# Editing a helical minibinder against a RelE/ParE family toxin

The target, a type II toxin-antitoxin system RelE/ParE family toxin from Embleya hyalina: MSYAVAYAPAAEVELRRLGPDPLRAFERGMGVLARDPYGHGSGPARAGYEDCRDATVADVVIRYEVSKSVLRVTVVRATPSPF

The starting binder, 87 residues long: MKFKKPKGGNKKEKKKEKILKKILHKLFLVLIRIYFYLQDVAEELARSKGFSEEELLKVKKEIREFFRAMKKKLIKIVKEFFEAIAQ

The two are predicted to dock like this:
Amino acid sequence: MSYAVAYAPAAEVELRRLGPDPLRAFERGMGVLARDPYGHGSGPARAGYEDCRDATVADVVIRYEVSKSVLRVTVVRATPSPF
Amino acid sequence: MKFKKPKGGNKKEKKKEKILKKILHKLFLVLIRIYFYLQDVAEELARSKGFSEEELLKVKKEIREFFRAMKKKLIKIVKEFFEAIAQ
């Protein structure tokens, strides 16, 4: 079962600033994340909140929320990776 | 012939590499958290002081480049520390 991916406005603004190749790579990586949102080198953004997570996807650092009840991942922040 | 490839050498290096990757993963998660915090502070200060969008993007770029350089130094330090304690 794969999670649906949604984007908050702040994340959309940053993703629109990517060129086509980085955006395509990001979208492929989000497909992988959506199949296992608690894996993929991710971790909780704050201790004790397993469903608010940070990860690097392609060359983008994201913060996202996992909504198990509706099988949704919502990307709330995105920014070019410094890593 | 088999004793010519001592187990300790290859297994010890693979174990160190796995431990190093775990440490670096935790370090990156902490760095991501700090990075988002600094991005939020920059945005809040920009709104408070009336920075233009271009000025804010320049600040964010400077923060990103600082973290890129810092990440390279931290990886080097962590690797050197691991090599030192493995002696």

The site spans the target's strands around D54, V61, R63 and R77, a loop from G41 to A47, a tail ending in P82 and F83, and a helix carrying E14 and R17. The binder's first helix lies against the loop, strands and tail, while its second meets the tail and the target helix. All structures and binding changes here are computed, not measured.

## The loop edge and the strand surface

Within the binder, L29W/L31M decreases predicted affinity for the target. In the starting design, L29 rests on target G43 and L31 on target F83. The mutant cannot be placed reliably, so its contacts are unknown. Tryptophan may be too bulky so close to the loop backbone, but its effect cannot be separated from methionine's.

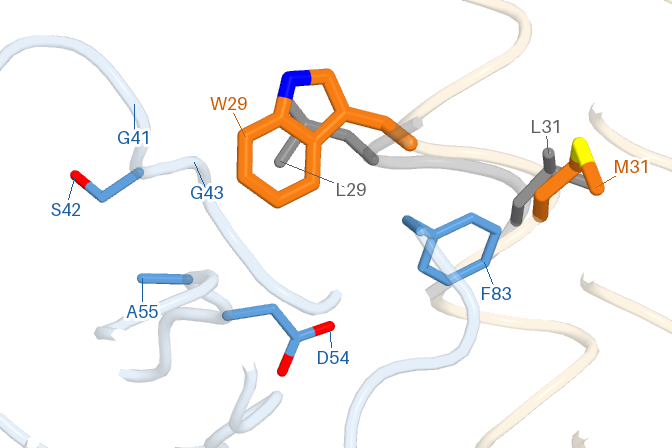
L29W/L31M near target G43 and F83, with old side chains in gray, new ones in orange and target residues in blue. Each close-up shows one of several predicted models, with close polar atoms joined by dashes; the description keeps to bonds found in a majority of the models.

The next mutant is F36Y/E53D, and predicted binding is greatly diminished. F36, on the first helix, lies against target D54, V61, I62, R63 and R77, while E53, on the second, forms a salt bridge with target R17. No dependable complex emerges. The added hydroxyl may be costly to bury, and the shorter aspartate may fall short of its partner.

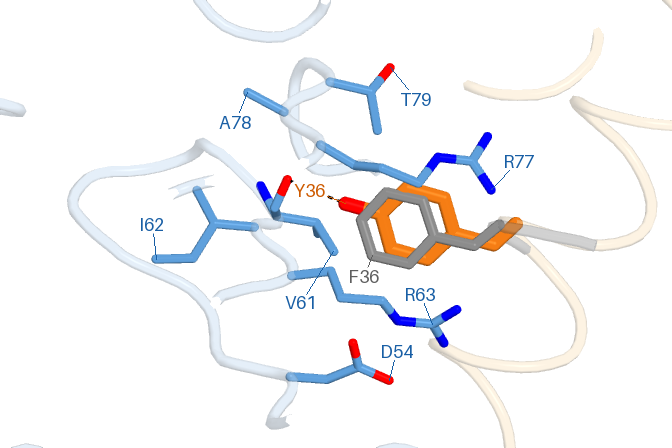
F36Y among target D54, V61, I62, R63 and R77.

For F36N/L57F/R68K, computed affinity is far lower than for the best design so far, still the starting one. Besides removing the F36 ring, the edits alter L57, which touches target R17, and R68, which hydrogen-bonds to the backbone of target S81 and leans on P82. The new arrangement is uncertain, though a small polar asparagine seems a poor cover for the strands.

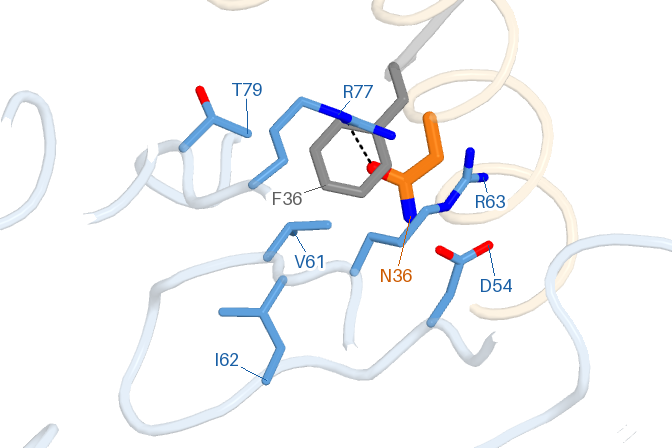
F36N beside target V61, I62, R63 and T79.

## The tail and its neighboring strands

In the H25S/L31Y mutant, the modelled interaction keeps about the same strength. Serine gives up histidine's contact with target G41. Y31 keeps leucine's contact with target F83 and also reaches P82, hydrogen-bonding to its backbone, while binder R64 and F67 lose touch with that proline. Gains and losses may cancel, and neither edit is kept.

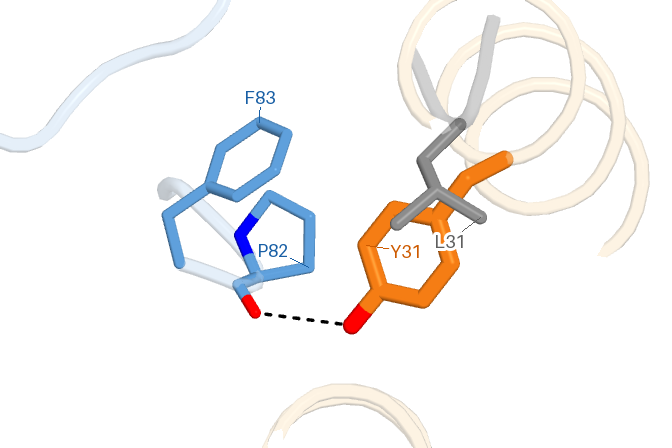
L31Y beside target P82 and F83.

Predicted binding by F28Y/R64N/F67Y trails the best design so far by a wide margin. All three positions face the target's tail: F28 grazes F83, R64 runs along P80, S81 and P82, and F67 meets P82. Without a trustworthy pose the cause is unclear, but asparagine lacks arginine's reach, and the tyrosines bring hydroxyls to a largely nonpolar patch.

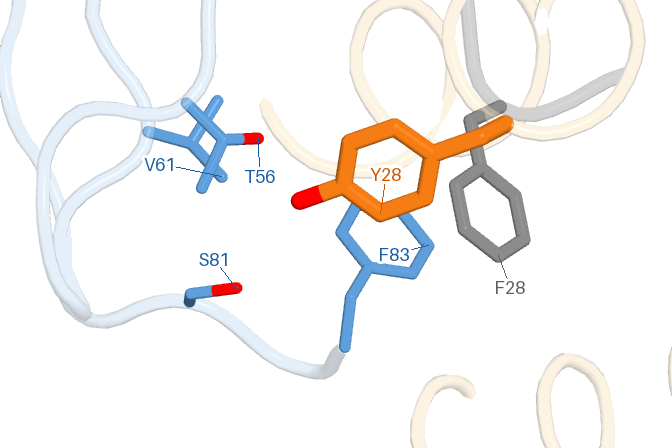
F28Y laid onto the earlier design's pose, near target T56, V61, S81 and F83.

With F36E/R68Y introduced, expected affinity falls sharply, and the binder finds no convincing placement. Glutamate would put a negative charge near target D54, while tyrosine replaces the arginine that bonds to the tail backbone. Tyrosine, asparagine and glutamate at 36 all accompany large predicted losses, suggesting a need for a nonpolar ring, although none is tested alone.

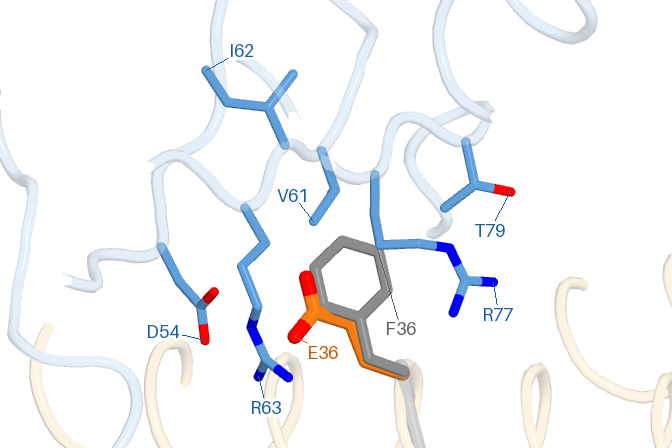
F36E laid onto the earlier design's pose, among target D54, V61, R63 and R77.

The Y35E/E43D/R68E change greatly decreases the binder's predicted affinity. Y35 ordinarily lies against target T79 and P82 and hydrogen-bonds to the P80 backbone, R68 also holds the tail, and E43 has no stable partner. The mutant's pose is unresolved. Charged glutamate cannot donate a hydrogen bond to a backbone carbonyl, which may matter at both 35 and 68.

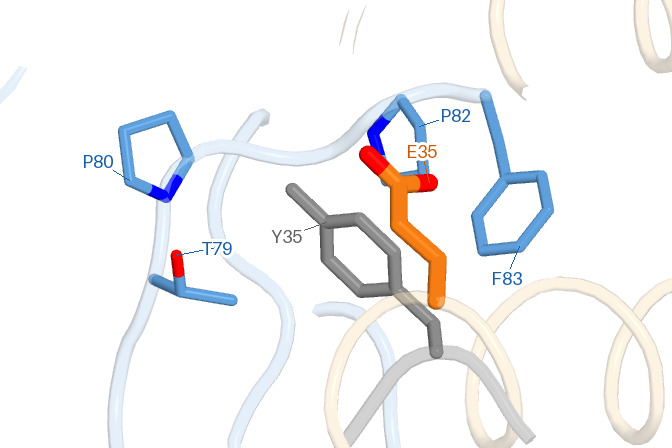
Y35E laid onto the earlier design's pose, near target T79, P80 and P82.

Here D40E/K71Y is examined, and modelled binding is greatly enhanced. E40 retains the salt bridge with target R77, and Y71, like the lysine before it, touches target F83. Binder F28 and F67 now also settle against F83, and F36 reaches target T79. A longer acid and an aromatic partner for the tail may together seat the helices better. This becomes the best design so far.

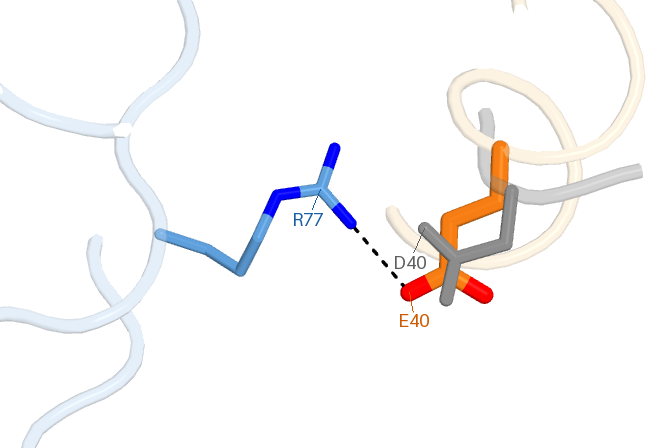
D40E beside target R77.

For F28M/F67I, predicted affinity is higher than for the best design so far. M28 keeps target F83 but gives up T56, while I67 keeps target P82 but gives up F83. Elsewhere, binder R33 gains a hydrogen bond to the backbone of target P44 and contact with A45. Slimmer side chains near the tail may let the binder settle toward the loop. Both edits are carried forward.

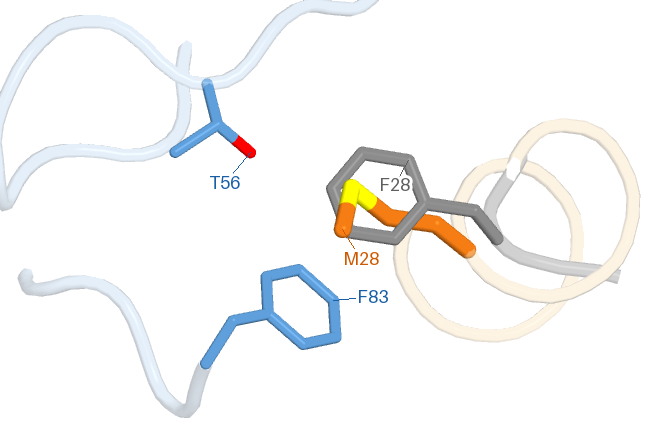
F28M near target T56 and F83.

## Across the site, from loop to tail

In the I32R/R33Q mutant, the computed interaction is weakened. I32 contacts target D54, V61 and F83; arginine adds hydrogen bonds to target T56 and the backbones of G41 and D54. However, Q33 loses R33's hydrogen bonds to the target P44 and A45 backbones, and binder H25 and L29 lose contacts with the same loop. Those losses may outweigh the new bonds.

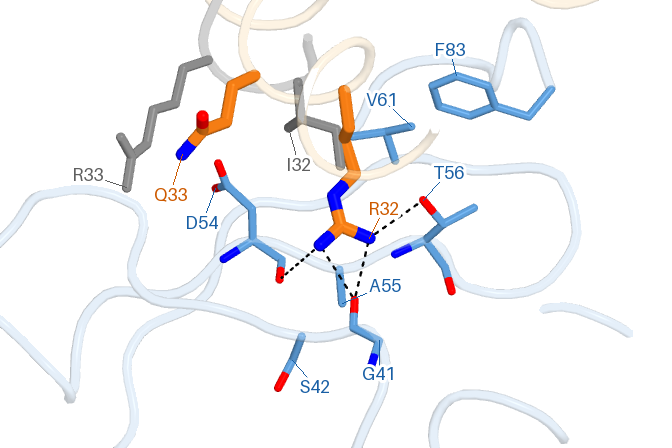
I32R/R33Q with target G41, D54, T56, V61 and F83.

Predicted binding by K60F/Y71F resembles that of the best design so far, which stays in place. F60 gives up the salt bridge with target E14 and finds no replacement, while F71 still meets target F83. This suggests that neither that bridge nor the tyrosine hydroxyl is essential.

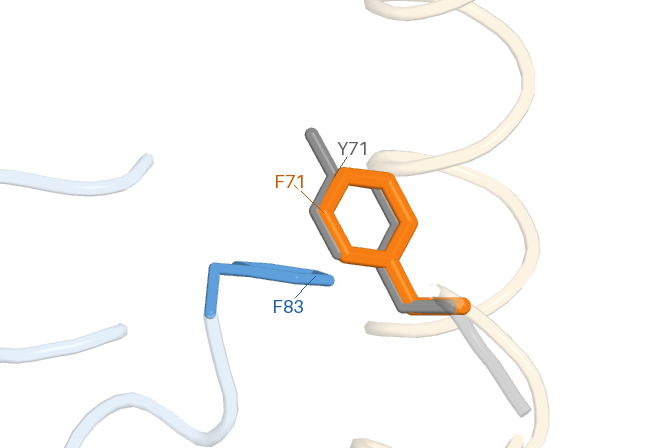
Y71F beside target F83.

With R33K/Y35N introduced, modelled affinity falls. K33 still touches target A45 and bonds to the P44 backbone, but loses the hydrogen bond to A45. N35 only brushes target T79 and P82 and no longer bonds to P80. The missing ring is a plausible cause, although binder H25 also leaves target S42, and F36 leaves target D54.

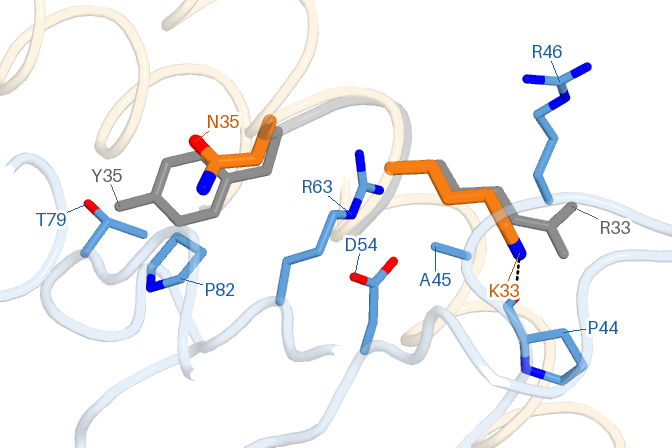
R33K/Y35N with target P44, A45, T79 and P82.

The E40G/E43M/R68A change leaves predicted affinity about the same and is not kept. In the best design so far, E40 and E43 only skim target R77, so there may be little to lose when their replacements make no lasting contact. A68 still touches target P82 without arginine's backbone hydrogen bonds, which appear dispensable here.

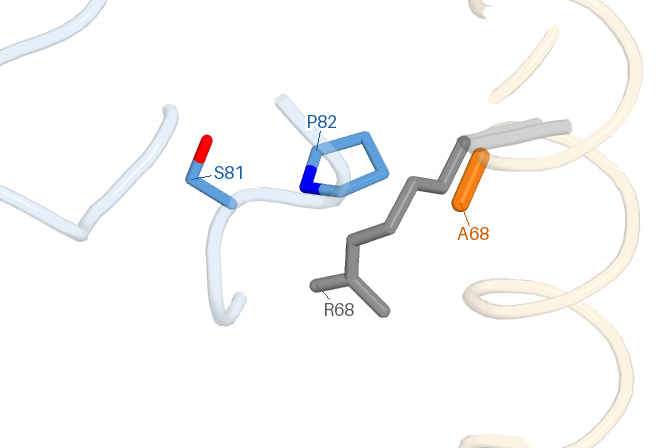
R68A beside target S81 and P82.

Next comes M28H/R33V/K60H, and computed binding is essentially unaffected. H28 stays against target F83 and adds a hydrogen bond to T56. V33 touches target A45 but drops the bonds to the loop backbone, and H60 loses the bridge to target E14. The new bond and extra packing by binder L29 and I32 may compensate. The edits are set aside.

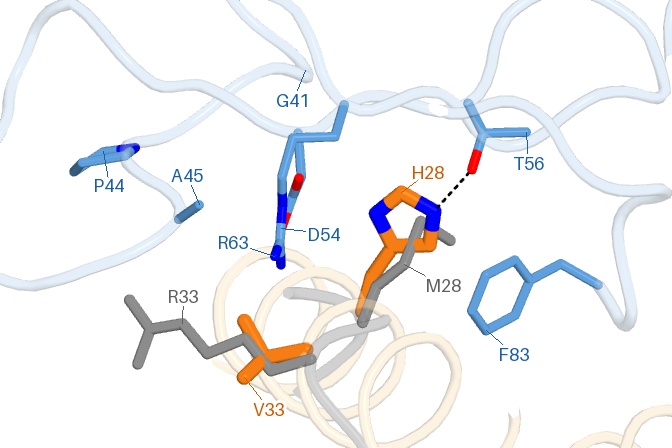
M28H/R33V with target P44, A45, T56 and F83.

For L29T/I32R/V41K, expected affinity is higher than for the best design so far, and all three edits are kept. R32 preserves isoleucine's contacts, adds target A55, and hydrogen-bonds to target T56 and the G41 backbone. T29 only grazes the loop where leucine rested, and position 41 of the binder has no steady partner before or after. Binder R33 gains target R46, and E40 bridges to target R63.

Arginine's hydrocarbon stem and polar tip seem suited to this mixed surface. Since I32R also appears in a mutant with weaker predicted binding, its companions evidently matter: retaining R33 or shrinking residue 29 may make the difference.

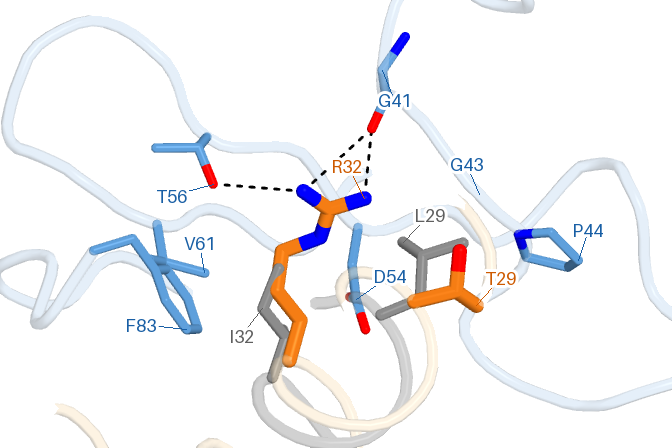
L29T/I32R with target G41, G43, D54, T56 and V61.

In the R33Q/Y71W mutant, the predicted strength of the interaction is preserved, and neither edit is adopted. W71 meets target F83 as tyrosine does. Q33 loses target R46 but this time keeps the hydrogen bonds to the P44 and A45 backbones, so glutamine's fit seems to depend on its surroundings.

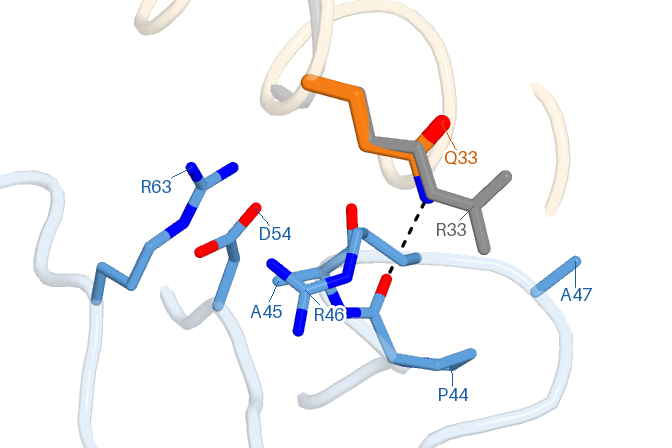
R33Q near target P44, A45 and R46.

## The whole interface

The best design overall: MKFKKPKGGNKKEKKKEKILKKILHKLMTVLRRIYFYLQEKAEELARSKGFSEEELLKVKKEIREFIRAMYKKLIKIVKEFFEAIAQ

It carries F28M/L29T/I32R/D40E/V41K/F67I/K71Y, has a confidently modelled interface, and is predicted to bind far better than the starting design.

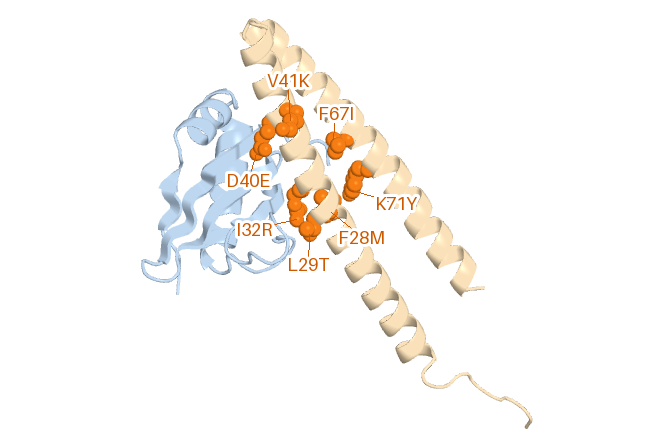
The final complex, with the target in pale blue, the binder in pale orange and side chains that differ from the start as orange spheres.

The predictions favor an aromatic center on the binder's first helix, with F36 covering the target's strands and Y35 holding the start of its tail. Around target P82 and F83, they favor mostly nonpolar packing from binder M28, L31, I67 and a ring at 71, where tyrosine, phenylalanine and tryptophan all appear acceptable.

Among polar contacts, they favor binder R32 reaching target T56 and G41, in the company of T29, R33 and K41, and glutamate at 40 facing target R63 and R77. That acid appears replaceable before R32 is present, as do the salt bridge from K60 and the hydrogen bonds from R33 and R68.

Because every mutant combines edits, these assignments remain inferences. The predictions chiefly argue against adding polarity at binder position 36, even a hydroxyl, and against trading Y35 for a smaller polar or acidic residue. They also disfavor tyrosines at 28 and 67 combined with a shortened residue 64, and tryptophan at 29 combined with methionine at 31.